# Edits to a minibinder against a DUF3240 domain-containing protein

The target is a DUF3240 domain-containing protein from Gammaproteobacteria.

Target sequence: MNPDLQQLTLVFPDELEGPVLDALGAIAPEQPYTLLHATGHGRDFAAASSRERVRGQVGRRVLWLVAPVGELTTLIGALRERIHSRDLVWWRAPVAAFGDFS

Starting binder sequence: SKILEIIIYTKKDGESNPPPSEIKIPEKNIKKLLKISEEKLKKNGVKGKVSIVEREVNGKKRDALRLELEVDSFDENVQEALSGIFQAALALMS

All structures and binding effects are computational predictions, not experimental measurements.

## Q79K

Per the model, Q79K probably boosts affinity for the target. The starting binder cannot be placed reliably, whereas this candidate docks with Lys79, in its second helix, against target Trp91. Lysine's long, positively charged side chain may suit the aromatic ring. The candidate becomes the parent sequence.

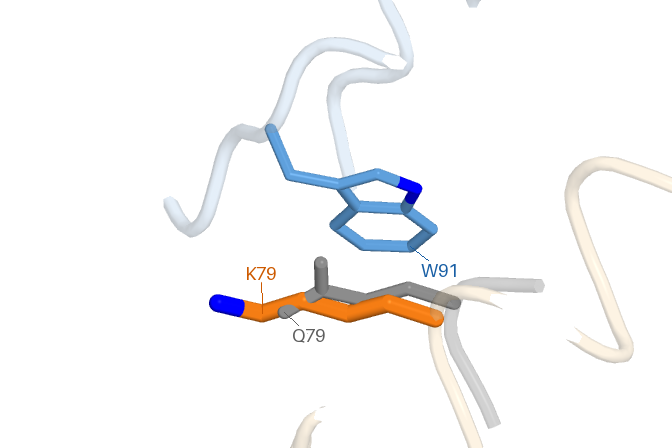
Q79K beside target Trp91, with the old side chain gray, the new one orange and the target residue blue. Dashes in these pictures mark polar contacts in a single prediction; the text goes by what most predictions agree on, which may be fewer bonds.

## I7K and F86W

With I7K and F86W, predicted binding suffers severely. In the parent sequence, Ile7 on the first strand grazes target His37, and Phe86 on the second helix sits against target Thr9, Leu36, Val62 and Trp64. The candidate has no reliable placement and is dropped. Added charge or excess bulk could be responsible.

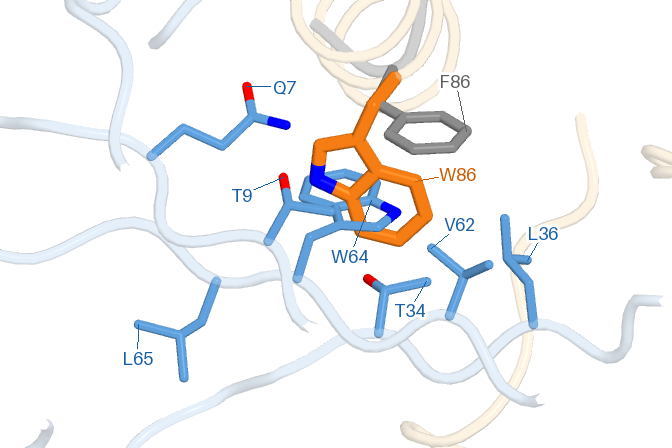
F86W overlaid on the parent pose, near target Thr9, Leu36, Val62 and Trp64.

## E5M and S21L

In the E5M and S21L variant, the modelled interaction is greatly weakened. Binder Glu5 ordinarily shares a backbone hydrogen bond with target Thr39, while loop residue Ser21 brushes target Leu35 and Leu36. Docking becomes uncertain, for reasons these contacts do not reveal, and neither edit is kept.

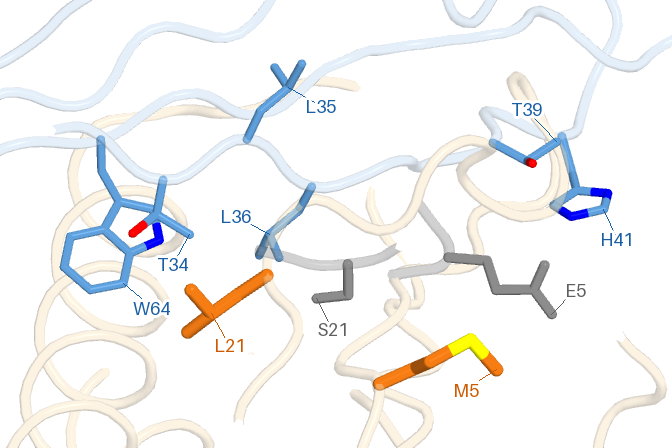
S21L and E5M overlaid on the parent pose, near target Leu35, Leu36 and Thr39.

## F74V

The model suggests that F74V sharply lowers affinity. Phe74 reaches from a binder loop to target Val11, Val89 and Trp91, and with valine no dependable complex emerges. The smaller side chain probably cannot cover this hydrophobic patch, and Phe74 stays.

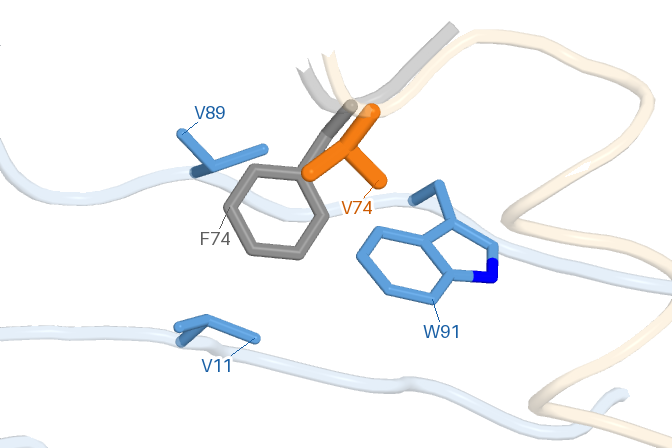
F74V with target Val11, Val89 and Trp91.

## K2S

As for K2S, computed binding improves. Binder Lys2 lies against target Asp44 and Phe45. Serine keeps these contacts, adds target Gly42, and hydrogen bonds to Asp44 and to the backbone of Arg43 and Asp44. A small polar residue seems to fit this target loop well. The edit is carried forward, although binder Asp72 now approaches the like-charged Asp44 and binder Gln87 leaves target Val95.

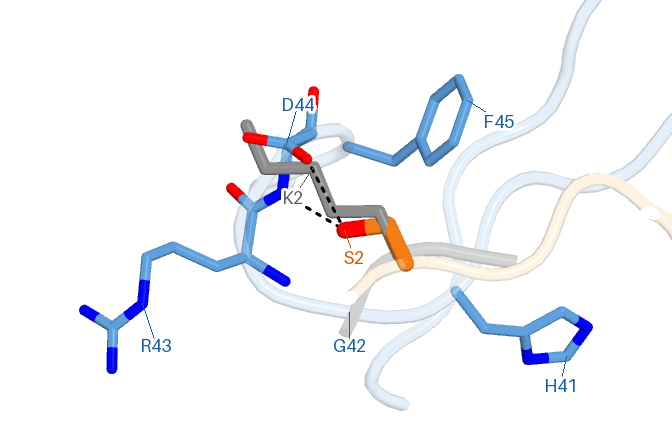
K2S with target residues His41 through Phe45.

## I23M

In the I23M variant, the predicted interaction is roughly preserved. Binder loop residue Ile23 meets target Thr34, Leu36 and Trp64. Methionine gives up Leu36, while binder Pro20 gains target Tyr33, apparently an even exchange. The parent sequence is unchanged.

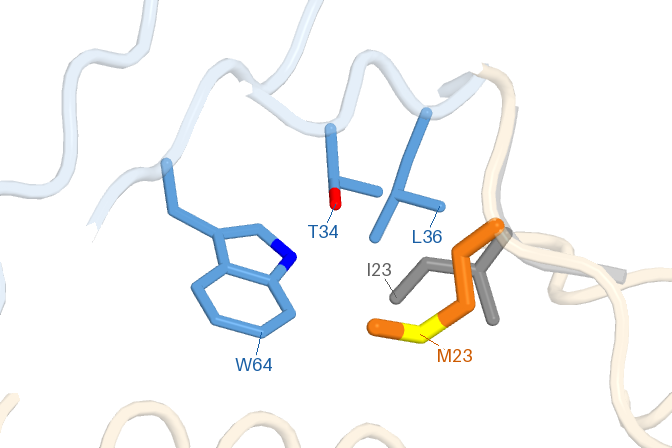
I23M with target Thr34, Leu36 and Trp64.

## I7E and L82S

Per the model, I7E with L82S probably lowers affinity a great deal. Beforehand, binder Ile7 skims target Leu36 and His37, and Leu82 in the second helix rests on target Trp91. The candidate fails to dock convincingly and is discarded. Both edits remove hydrophobic surface, and either could cause the loss.

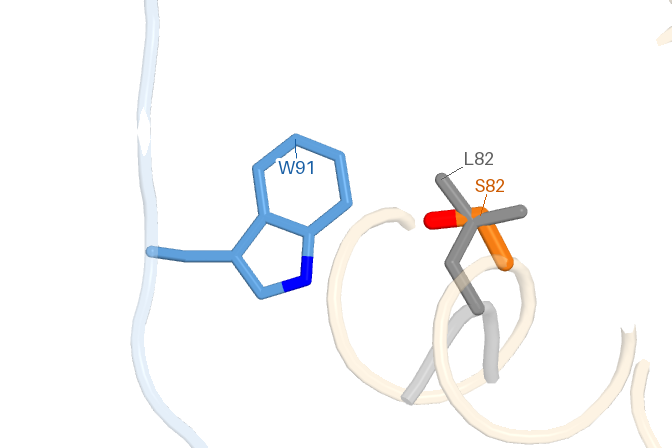
L82S with target Trp91.

## K79Y and G84L

With K79Y and G84L, expected binding suffers heavily. Binder Lys79 contacts target Trp91, whereas Gly84 in the same helix has no consistent target partner. After the edits, placement is unreliable, perhaps through loss of the lysine or crowding by leucine. Neither is retained.

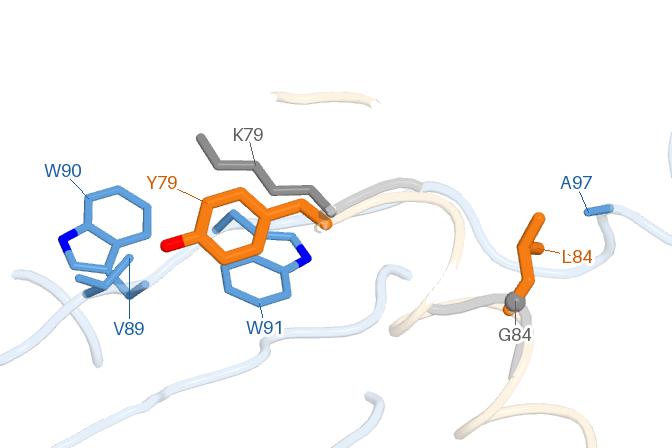
K79Y and G84L overlaid on the parent pose, near target Val89, Trp90, Trp91 and Ala97.

## L4Y

In the L4Y variant, the computed interaction is weakened. Like leucine, tyrosine on the first strand meets target Phe45, but binder Ser2 loses target Gly42 and its hydrogen bond to the Asp44 backbone. The larger ring may disturb the fit at this loop. New contacts from binder Pro20 to target Tyr33 and binder Gln87 to target Ala97 do not compensate, and Leu4 stays.

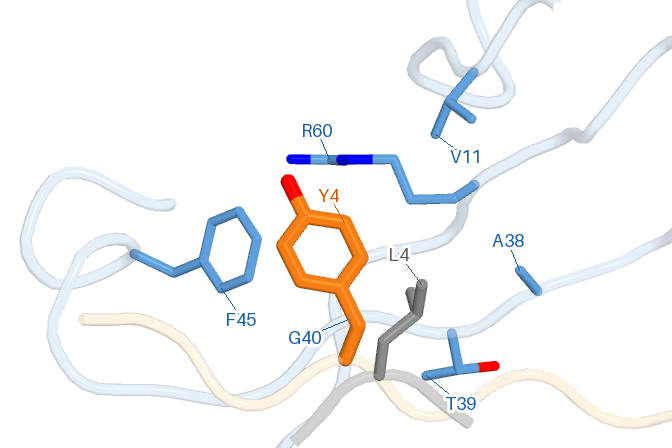
L4Y with target Ala38, Thr39, Gly40 and Phe45.

## E5T and F74V

The model indicates that E5T with F74V greatly lowers affinity. Binder Glu5 pairs with the backbone of target Thr39, and binder Phe74 covers target Val11, Val89 and Trp91. The candidate yields no trustworthy complex and is dropped. F74V alone behaves similarly, so little can be inferred about threonine.

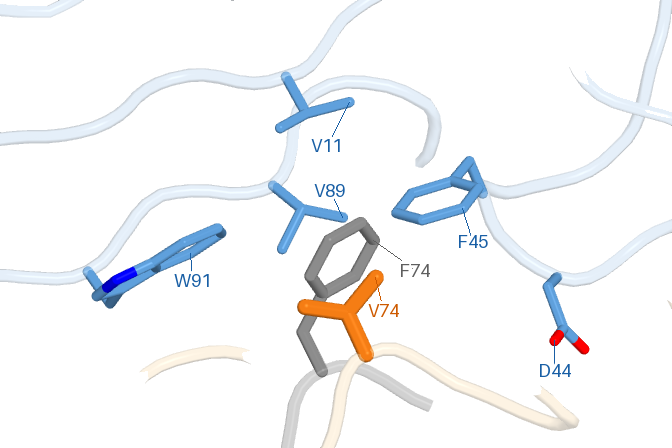
F74V with target Val11, Asp44, Phe45, Val89 and Trp91.

## I23M and L33F

With I23M and L33F, predicted binding improves. Binder Met23 keeps isoleucine's contacts with target Thr34, Leu36 and Trp64. Position 33, in the first helix, makes no lasting target contact as either residue. Since I23M alone is about neutral, the gain appears to need Phe33, possibly through packing within the binder. Both edits enter the parent sequence.

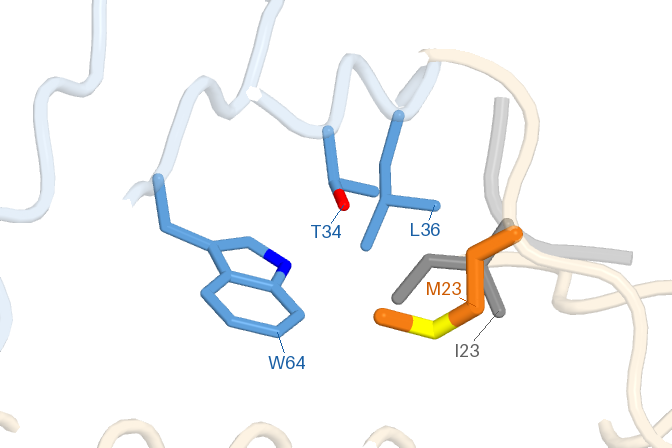
I23M beside target Thr34, Leu36 and Trp64.

## L4K

In the L4K variant, the modelled interaction is much weakened. Binder residue 4 leaves target Phe45 for Gly40, His41 and backbone pairing with Thr39. Binder Ser2 exchanges its hydrogen bonds to the target backbone at Arg43 and Asp44 for bonding at His41. This suggests that the strand slips out of register, and the edit is rejected.

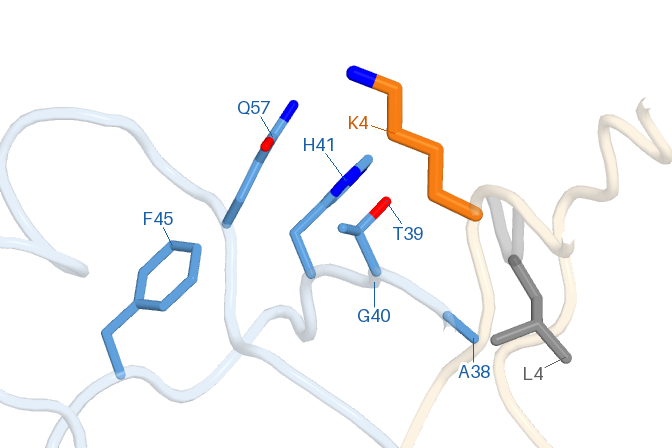
L4K with target Thr39, Gly40, His41 and Phe45.

## L4V

Per the model, L4V probably lowers affinity steeply. Valine still reaches target Phe45, yet binder Ser2 loses target Gly42 and its hydrogen bonds to Asp44. Binder Ile7 gains backbone pairing with target His37, without rescuing the candidate. Leucine stays, and its shape may help position Ser2, since tyrosine, lysine and valine all disturb that residue.

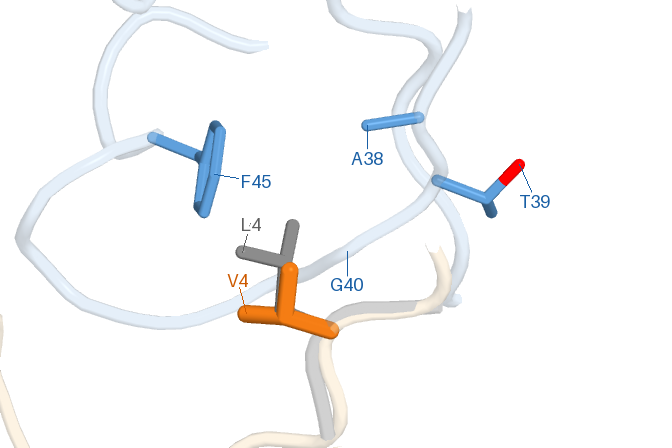
L4V with target Ala38, Thr39, Gly40 and Phe45.

## V71K

In the case of V71K, computed binding suffers greatly. Val71, on the binder's third strand, lightly contacts target Asp44 and Phe45. Lysine finds no stable partner despite the nearby acid, and binder Ser2 loses its hold on Asp44. A nonpolar residue may be needed to support this corner, and the edit is dropped.

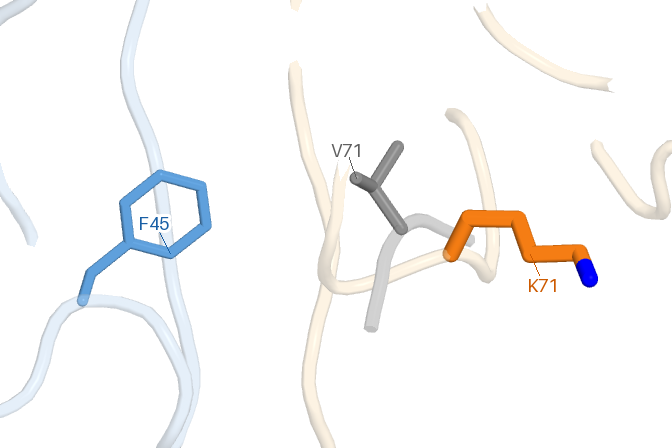
V71K with target Phe45.

## S2K and L90I

In the S2K and L90I variant, the predicted interaction is far weaker. Binder Lys2 touches target Asp44 but lacks serine's hydrogen bonds, while position 90 in the second helix meets target Trp64 as either residue. The reversion probably contributes, given the K2S result, although L90I may also be costly. Neither is kept.

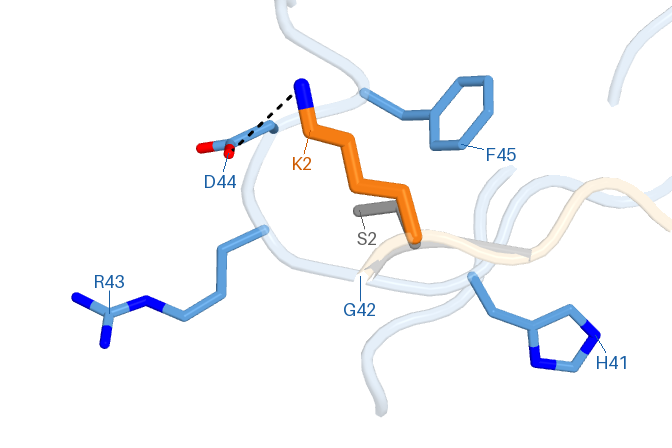
S2K with target residues His41 through Phe45.

## I3K and I6S

The model suggests that I3K with I6S lowers affinity severely. Binder Ile3 pairs with the backbone of target His41, whereas lysine only grazes Thr39 and Gly40. Binder Ile6 rests on target Leu36, which serine scarcely reaches. The binder shifts, and its Ser2 loses hydrogen bonds to the target loop. Either edit might unseat the first strand, and both are discarded.

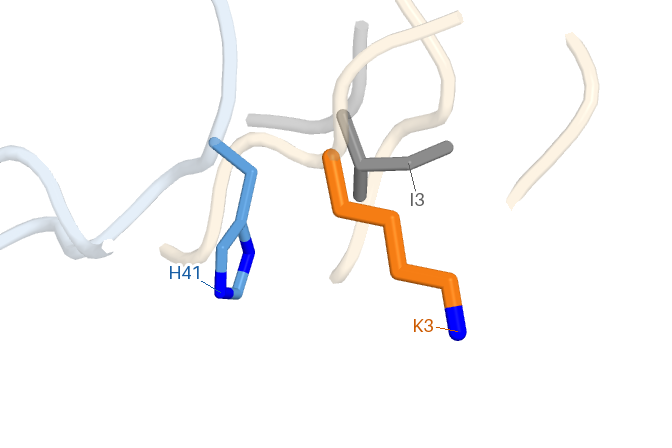
I3K with target His41.

## L41F and V71M

With L41F and V71M, expected binding improves. Binder Met71 settles against target Phe45, which valine only brushes, while position 41 in the binder's first helix has no regular target contact before or after. Binder Ile7 gains backbone pairing with target His37, and binder Ile8 meets target Leu36 as Met23 leaves it. Methionine's reach is a plausible explanation, but neither edit is tested alone. Both join the parent sequence.

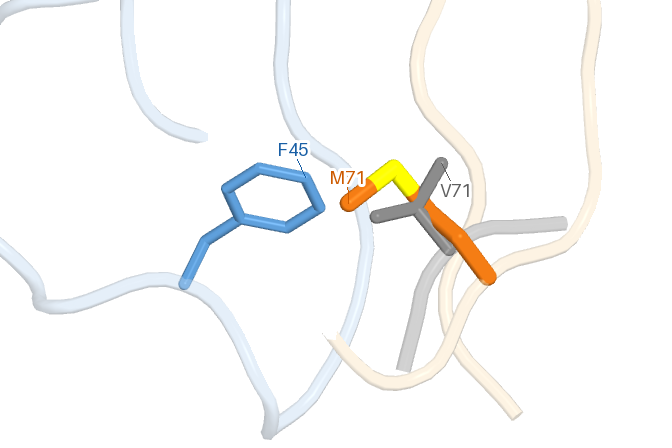
V71M with target Phe45.

## I3K and K79I

In the I3K and K79I variant, the modelled interaction is greatly weakened. Binder Lys3 keeps backbone pairing with target His41 but loses isoleucine's packing there, and binder Ile79 still meets target Trp91. Binder Gln87 loses packing with target Gln7, while binder Pro20 and Ser21 gain hydrogen bonds to target Thr34 and Tyr33. These changes do not readily explain so large a loss. The parent sequence stands.

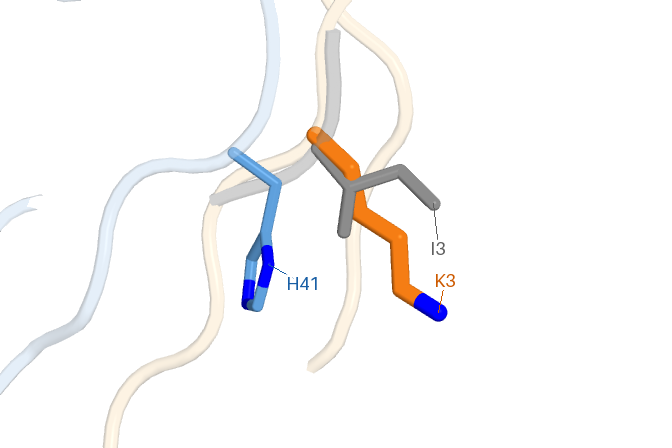
I3K beside target His41.

## E5H

Per the model, E5H probably leaves affinity about the same. Histidine retains glutamate's backbone pairing with target Thr39 and adds packing and a hydrogen bond with target His41. The extra contacts bring no clear benefit, and the edit is not adopted.

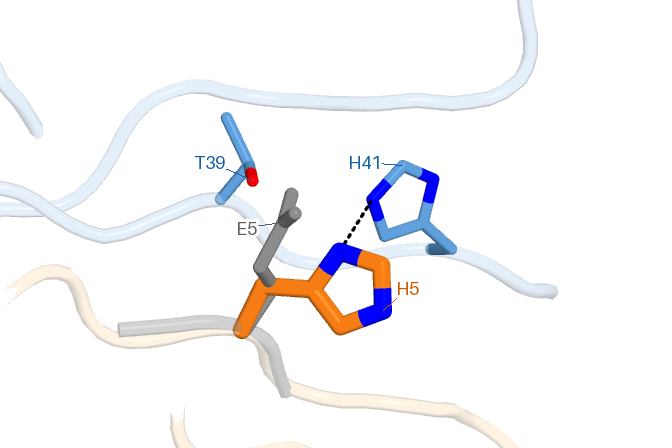
E5H with target Thr39 and His41.

## The design with K2S, I23M, L33F, L41F, V71M and Q79K

The best design carries these six edits. It is predicted to bind far better than the starting binder, with a confidently modelled interface.

Final binder sequence: SSILEIIIYTKKDGESNPPPSEMKIPEKNIKKFLKISEEKFKKNGVKGKVSIVEREVNGKKRDALRLELEMDSFDENVKEALSGIFQAALALMS

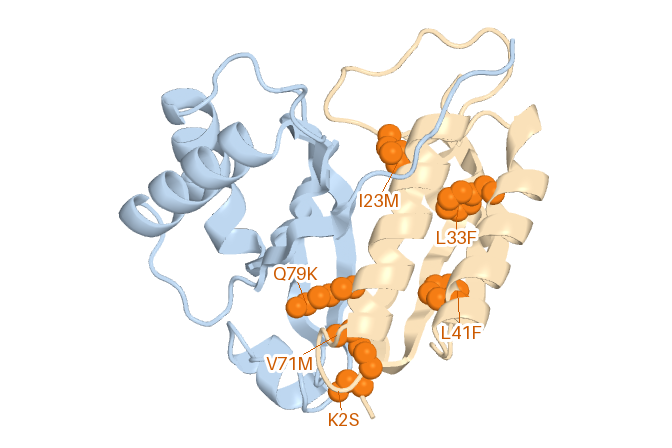
The final complex, with the target pale blue, the binder pale orange and side chains that differ from the start as orange spheres.

## What the predictions favor

The predictions favor a binder strand whose backbone pairs with target His37, Thr39 and His41 through Ile7, Glu5 and Ile3. Binder position 5 also accepts histidine. The adjoining target loop, Gly42 to Phe45, prefers a small hydrogen-bonding serine at binder position 2, with leucine at 4 and a nonpolar residue such as methionine at 71 against Phe45.

Across the target's sheet, the favored contacts are mostly hydrophobic. Binder Phe74 and Leu82 gather around target Trp91, joined by the long Lys79 side chain and a hydrogen bond from Ser83. Binder Ile6, Ile8, Met23, Phe86 and Leu90 cover the patch around target Leu36 and Trp64, while binder Gln87 hydrogen bonds to target Gln7 and the backbone of Pro94 and Ala96.

The predictions disfavor shrinking binder Phe74 to valine, replacing Leu4 with tyrosine, valine or lysine, and placing lysine at 2 or 71. Polar or charged residues at binder positions 3, 6, 7 and 82, tryptophan at 86, and tyrosine or isoleucine at 79 also look unfavorable, although that evidence comes only from paired edits.